# Designing an antibody against a bacterial HTH cro/C1-type domain-containing protein

The target, a bacterial HTH cro/C1-type domain-containing protein: MGLILKNRLKELRARDGINQTELAKLTGVSRQTISLIERGEYTPSVIIAMKVSQVFKESLENVFSLVSTEE

The starting antibody Fv, with each chain numbered sequentially: VH: EVKLLESGPGLVAPSESLSITCTISGFSLTNSAVSWIRQPPGKGLEWLGVIRGSGSKIFNSLFKSRLSITRDNSKSQVFLEMDSLQTDDTAMYYCAKSNAEIGFDYWGQGTSVTVSS VL: EIVMTQSPKFMSTSIGDRVNITCKATQNIEDDLTWYQQKPGQSPQALIFLASKRVTGVPARFTGSGSGTDFTLTINNVKSEDLADYFCLQDYDGPRTFGSGTKLEIK

Predicted structure:
Amino acid sequence: MGLILKNRLKELRARDGINQTELAKLTGVSRQTISLIERGEYTPSVIIAMKVSQVFKESLENVFSLVSTEE
Amino acid sequence: EVKLLESGPGLVAPSESLSITCTISGFSLTNSAVSWIRQPPGKGLEWLGVIRGSGSKIFNSLFKSRLSITRDNSKSQVFLEMDSLQTDDTAMYYCAKSNAEIGFDYWGQGTSVTVSS
Amino acid sequence: EIVMTQSPKFMSTSIGDRVNITCKATQNIEDDLTWYQQKPGQSPQALIFLASKRVTGVPARFTGSGSGTDFTLTINNVKSEDLADYFCLQDYDGPRTFGSGTKLEIK
């Protein structure tokens, strides 16, 4: 029953030429918080995850996904 | 291997327009942002603008009224257009790939543009 | 726009020397600073990102330090291949802006 929240933040930032500082400003969190989310060390609130997805103009599920740690 | 290559006219008369093509390989234009940067002789680099993987664009406000950036994804090409050139637009013009952390990780070799009567 | 003031403009040094190049920003840019090397006739190559992190493959004699407004690139044990222009880039806000550059020559 292990679930990991994966994200496409690094990929989408490269796609759009946005660094962590710019994403942090646009979503109202610190750059450190963006870094922690990206590395999977901090699970964002639904509000923050939706703001991040809106910056990239992607659906929430296209930016964040749950993956099982089994198999 | 990631590569970018600029191709431009070399010499342009004052008040004319500039068109430069950046041909890329080793990555997709829909997956990375590409910026245009210039370097006047003996001077520092100036960032002109960017086209993002989505196709959206941002321009340096100092040049915004004179610039157009477009692309053709099927040909792997990005285009820079600049209007109303003056002699101080003489520079080496580069296209560069954005990186999520490093700023610009790959640069083209540059194409020299001289604005002279 | 954020202005990056770089010094020195020109430096002549000897093989084995230690060289410091500085960039100062007109406002706090945290650590969103990249150092580039541009060898004669070549396009720029990144050396240091996030003020202090070396790009993979860059020799350990290149180090970056600083945060906020004051940043330093240090080249220890200068080698003949280090002959180049060096400049910084701020990637914090607004139009990306570069330092004016430092030409490093080897005696």

All structures here were computer models, and their effects on binding were predicted, not measured.

## Heavy CDR1 and target Arg15

The first candidate combined heavy p.Asn31Ser and p.Ser32Ala, and predicted binding was improved. The starting antibody had no reliable pose, but now Ser31 made a backbone-to-backbone hydrogen bond with target Arg15, while Ala32 grazed target Ala14 and Arg15. Small side chains may have let the backbones approach, though neither change was tested alone. This became the current lead.

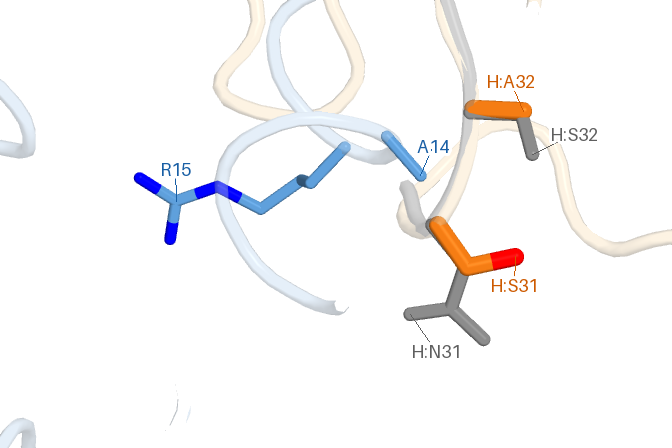
Heavy p.Asn31Ser and p.Ser32Ala beside target Ala14 and Arg15, with old side chains gray, new ones orange and target residues blue. The close-ups each come from a single predicted structure, whose polar contacts are dashed; only those that persist from model to model count as bonds in the text.

With heavy p.Ser31Pro, the modelled interaction got much weaker. The pose that had bonded Ser31 to target Arg15 gave way to an uncertain one. Proline restricts the backbone and lacks an amide hydrogen, either of which could have disturbed this loop.

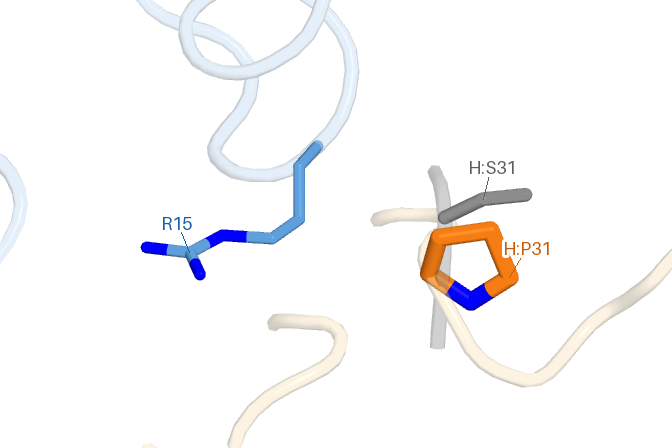
Heavy p.Ser31Pro laid onto the earlier pose, with target Arg15.

Heavy p.Ala32Trp came out far behind in the prediction. Alanine had only brushed target Ala14 and Arg15, and with tryptophan the antibody could not be placed reliably. The large ring probably did not fit.

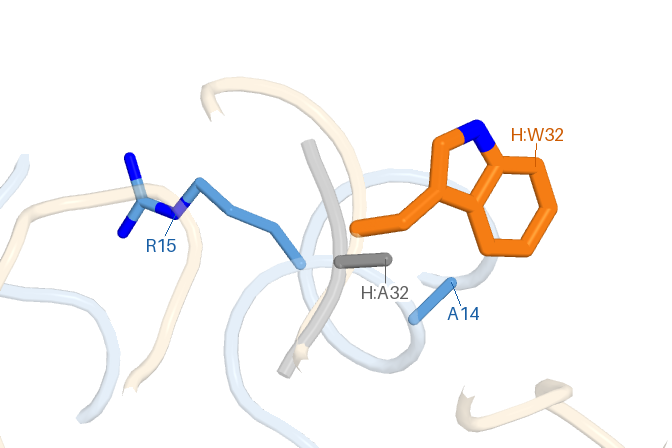
Heavy p.Ala32Trp beside target Ala14 and Arg15.

## The CDR3 loops

Light p.Asp91Asn, in CDR3, was far superior by the score and became the current lead. The residue kept its backbone hydrogen bond to target Asn19 but gave up a second hydrogen bond there. Elsewhere, heavy Glu101 gained a salt bridge with target Arg13, and light Arg96 bonded to the backbone of target Gly17. Heavy Arg52 lost its salt bridge with target Glu22, and heavy Ala100 its packing and backbone bond with target Arg13. Removing a charge while keeping the shape may have let both CDR3 loops settle more favorably.

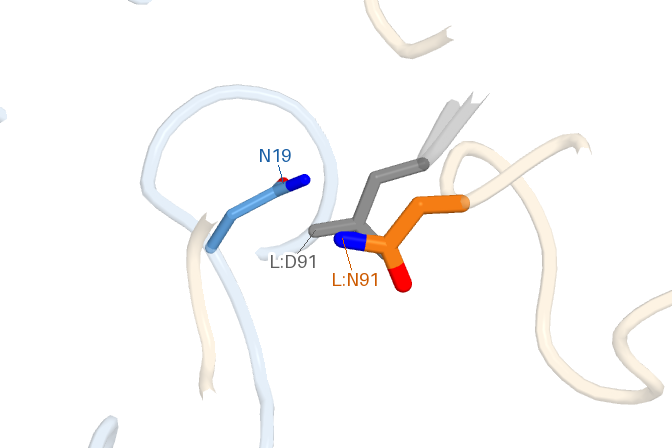
Light p.Asp91Asn beside target Asn19.

Pairing heavy p.Ala33Thr with p.Ala100Asn sharply reduced predicted binding. Ala33, in CDR1, had bonded backbone to backbone with target Arg15, and Ala100, in CDR3, had lain lightly against target Arg13, Gly17, Ile18 and Asn19. No dependable pose remained. Either larger side chain could have crowded the interface.

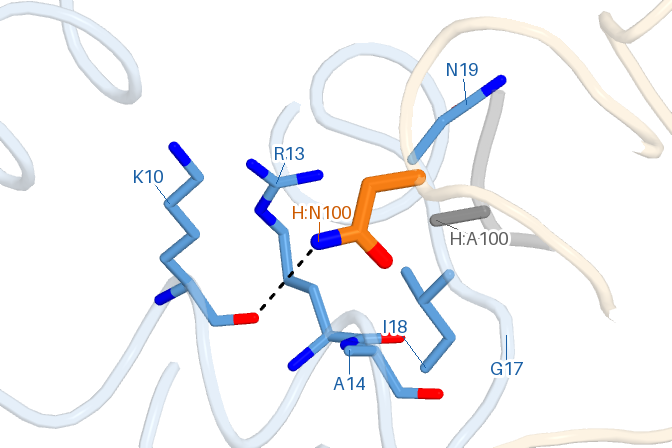
Heavy p.Ala100Asn among target Lys10, Arg13, Ala14, Gly17, Ile18 and Asn19.

The candidate with light p.Tyr92Glu was inferior by the score. Tyrosine had packed against target Thr21 and Lys25, with a backbone hydrogen bond to Lys25. Glutamate only skimmed those residues and target Glu22, and new contacts from heavy Ser54, heavy Ser56 and light Gly94 did not compensate. This helix seemed to suit a broad ring better than another negative charge.

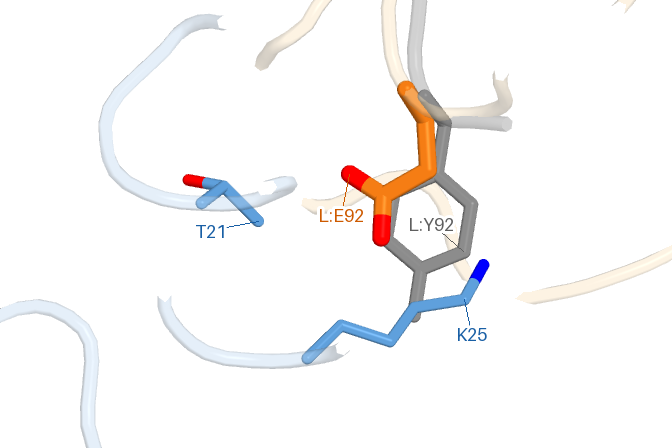
Light p.Tyr92Glu beside target Thr21 and Lys25.

Heavy p.Ala100Ser made the modelled interaction much weaker. Serine's own contacts were as faint as alanine's, reaching target Ala14 instead of Gly17. However, the heavy Glu101 salt bridge to target Arg13 and the light Arg96 bond to target Gly17 both disappeared. A hydroxyl without a partner may have been enough to shift the loop.

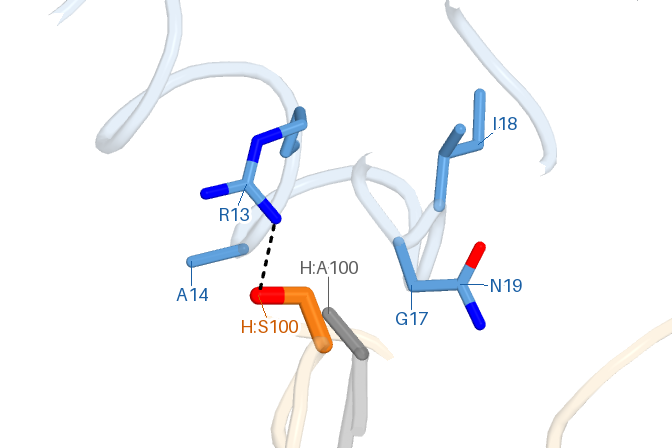
Heavy p.Ala100Ser among target Arg13, Ala14, Gly17, Ile18 and Asn19.

## Heavy CDR2 and the other loops around target Arg13 to Lys25

Heavy p.Arg52Lys with p.Ser54Asn, both in CDR2, came out behind in the prediction. Arg52 had hydrogen-bonded to the backbone of target Asp16 and packed against Asp16 and Ile18, whereas lysine kept only the Asp16 packing. Position 54 rested on target Arg15 either way. The loss of arginine's flat, hydrogen-bonding tip was a plausible cause, but the changes were not separated.

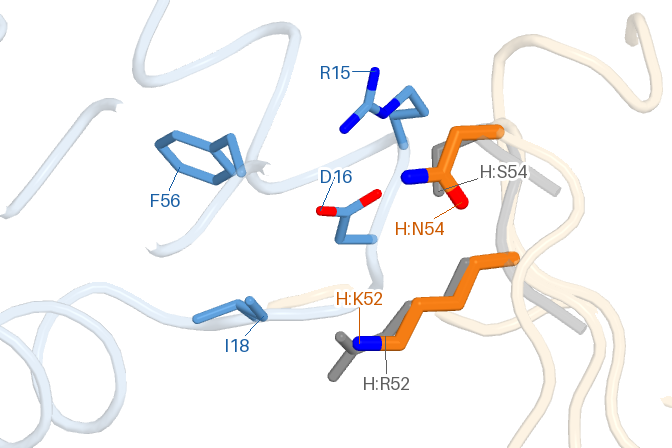
Heavy p.Arg52Lys and p.Ser54Asn near target Arg15, Asp16, Ile18 and Phe56.

Predicted binding was greatly reduced by heavy p.Glu101Gln together with light p.Tyr92Asn. Neutral Gln101 lost the salt bridge to target Arg13 and found no steady partner. Asn92 hydrogen-bonded to target Lys25 but lacked tyrosine's packing, and light Asp93 lost its salt bridge to that lysine. Heavy CDR2 gained a salt bridge to target Glu22 and backbone bonds to target Asp16, apparently too little to offset losses on both chains.

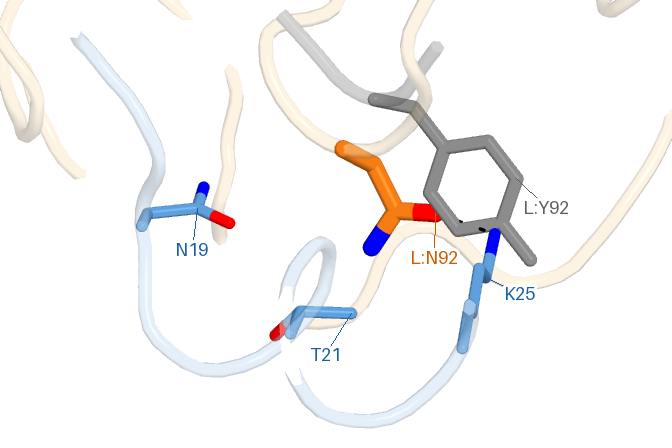
Light p.Tyr92Asn near target Asn19, Thr21 and Lys25.

Heavy p.Gly53Gln proved far inferior by the score. Gly53 had made a backbone-to-backbone hydrogen bond with target Arg15, and glutamine left no trustworthy pose. Such a close approach may depend on glycine's flexibility or its lack of a side chain.

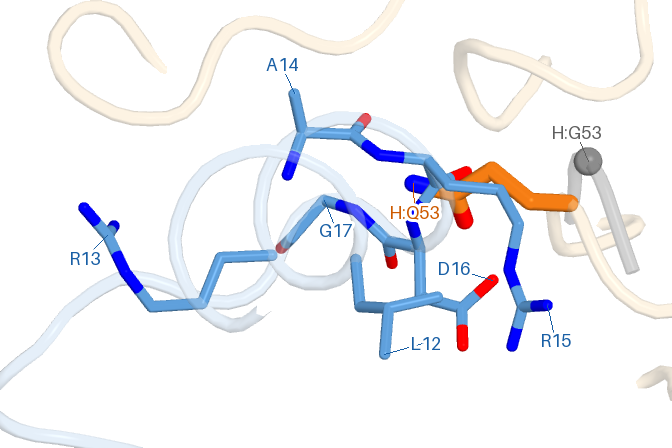
Heavy p.Gly53Gln laid onto the earlier pose, with target Leu12 through Gly17.

For heavy p.Ala32Gln, the modelled interaction got weaker. Glutamine grazed target Ala14 and Arg15 just as alanine had, and heavy Ser31 even regained its backbone bond to Arg15. The contacts did not explain the decline, though the tryptophan result also suggested that extra bulk was unwelcome here.

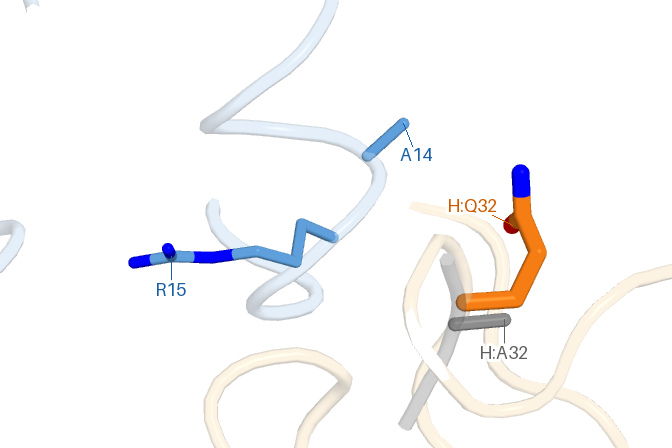
Heavy p.Ala32Gln beside target Ala14 and Arg15.

## The light-chain loops and the interface rim

Light p.Asp93Ala left predicted binding essentially unchanged, so the current lead stayed. A salt bridge with target Lys25 shrank to a faint touch, and light Arg96 lost its bond to target Gly17. New hydrogen bonds, from heavy Ser54 to target Asp16 and light Asp32 to target Thr21, may have balanced those losses.

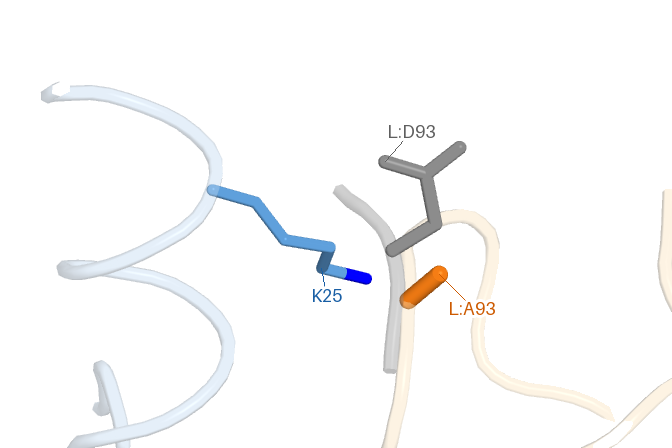
Light p.Asp93Ala beside target Lys25.

Heavy p.Ser98Met with light p.Asp32Ser came out ahead in the prediction, and both changes entered the current lead. Heavy position 98, in CDR3, still just brushed target Gly17, and light position 32, in CDR1, still hydrogen-bonded to target Asn19. The gains lay nearby: heavy Ala100 packed against target Arg13 and bonded backbone to backbone with Asn19, while light Glu30 packed against target Thr21. The pair may have allowed a closer fit, but neither could be credited alone.

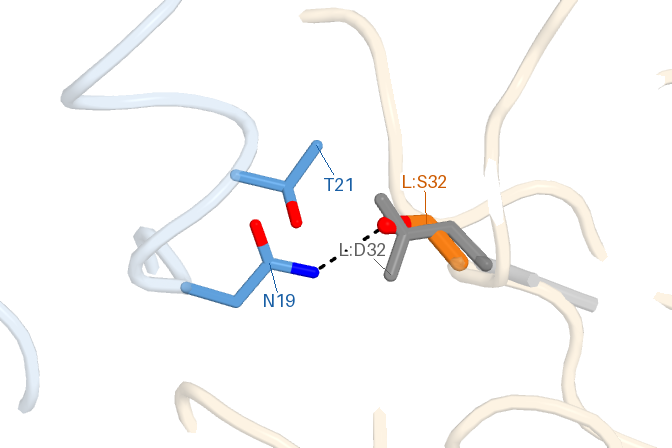
Light p.Asp32Ser beside target Asn19 and Thr21.

Combining light p.Glu30Leu and p.Gly94Glu reduced predicted binding. Leu30 made less contact with target Thr21 than glutamate had, and light Ser32 lost its bond to target Asn19. Gly94 had offered a backbone hydrogen bond to target Glu22, whereas Glu94 put a like charge beside it, a potential source of repulsion.

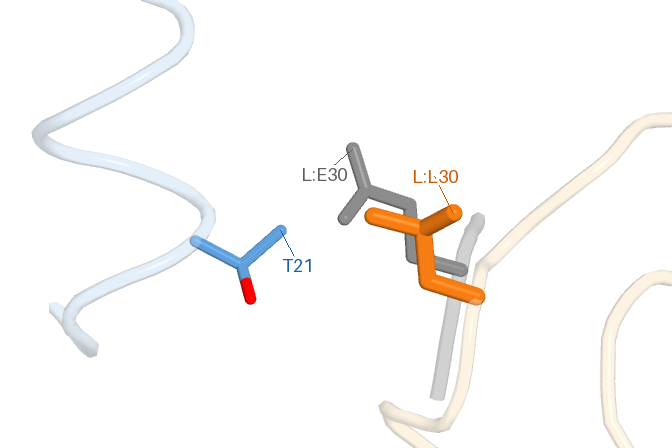
Light p.Glu30Leu beside target Thr21.

Heavy p.Ser56Arg, in CDR2, was about level by the score and was not kept. Serine had scarcely reached target Lys57. Arginine packed against it, but brought two positive charges together, and heavy Arg52 lost its packing on target Ile18. These effects may have cancelled out.

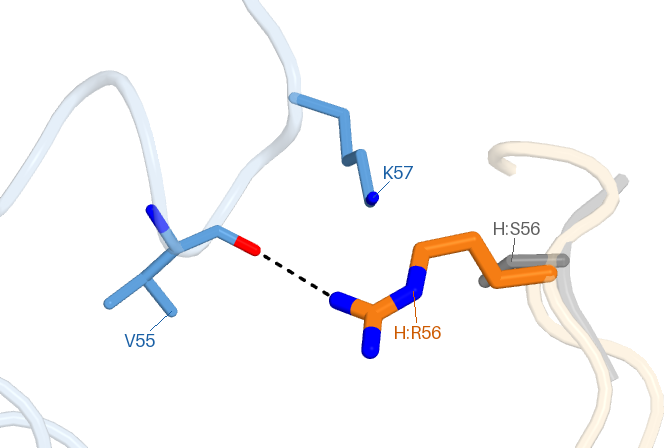
Heavy p.Ser56Arg near target Val55 and Lys57.

On its own, light p.Glu30Leu made the modelled interaction weaker. Leucine packed against target Thr21 as glutamate had, yet the bond from light Ser32 to target Asn19 vanished again, suggesting that Glu30 helped position the loop. This change could therefore have accounted for the earlier pair's decline, leaving the cost of Glu94 uncertain.

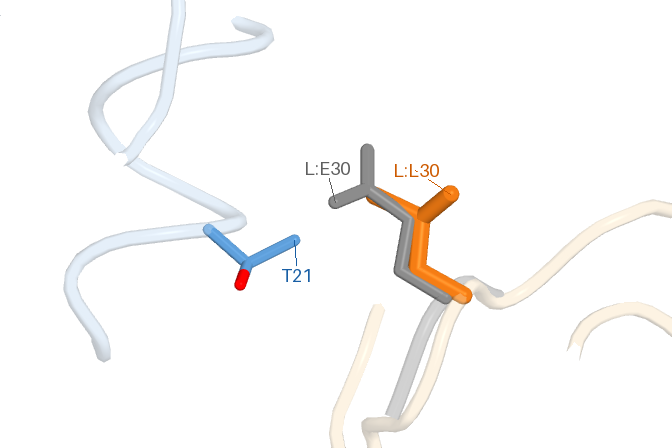
Light p.Glu30Leu, as a single change, beside target Thr21.

## What the target wants from a binder

The best design carried heavy p.Asn31Ser, p.Ser32Ala and p.Ser98Met, with light p.Asp32Ser and p.Asp91Asn. It had a confidently modelled interface and came out far ahead of the start in the prediction.

Its sequence: VH: EVKLLESGPGLVAPSESLSITCTISGFSLTSAAVSWIRQPPGKGLEWLGVIRGSGSKIFNSLFKSRLSITRDNSKSQVFLEMDSLQTDDTAMYYCAKMNAEIGFDYWGQGTSVTVSS VL: EIVMTQSPKFMSTSIGDRVNITCKATQNIEDSLTWYQQKPGQSPQALIFLASKRVTGVPARFTGSGSGTDFTLTINNVKSEDLADYFCLQNYDGPRTFGSGTKLEIK

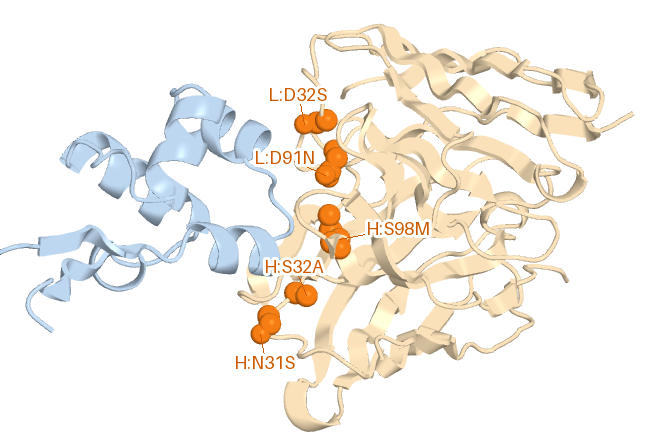
The whole final complex, with the target pale blue, the antibody pale orange and side chains that differ from the start as orange spheres.

The predictions favored a close backbone fit along target Arg13 to Asn19. That meant small residues at heavy Ala33 and Gly53, which bonded to target Arg15, and at heavy Ala100, which packed against target Arg13 and bonded to Asn19. Charged side chains flanked this fit: heavy Glu101 paired with target Arg13, heavy Arg52 held target Asp16 and Ile18, and light Arg96 engaged target Gly17 and Glu22.

Around target Asn19, the favored design used neutral polar residues, light Asn91 and Ser32. Along the following helix, the predictions preferred light Glu30 against target Thr21 and the ring of light Tyr92 across Thr21 and Lys25, while light Gly94 bonded to target Glu22. The light Asp93 salt bridge appeared dispensable, and heavy position 56 tolerated arginine.

The predictions argued against proline at heavy 31, bulk at heavy 32 or 53, even a small polar group at heavy 100, leucine at light 30 and glutamate at light 92.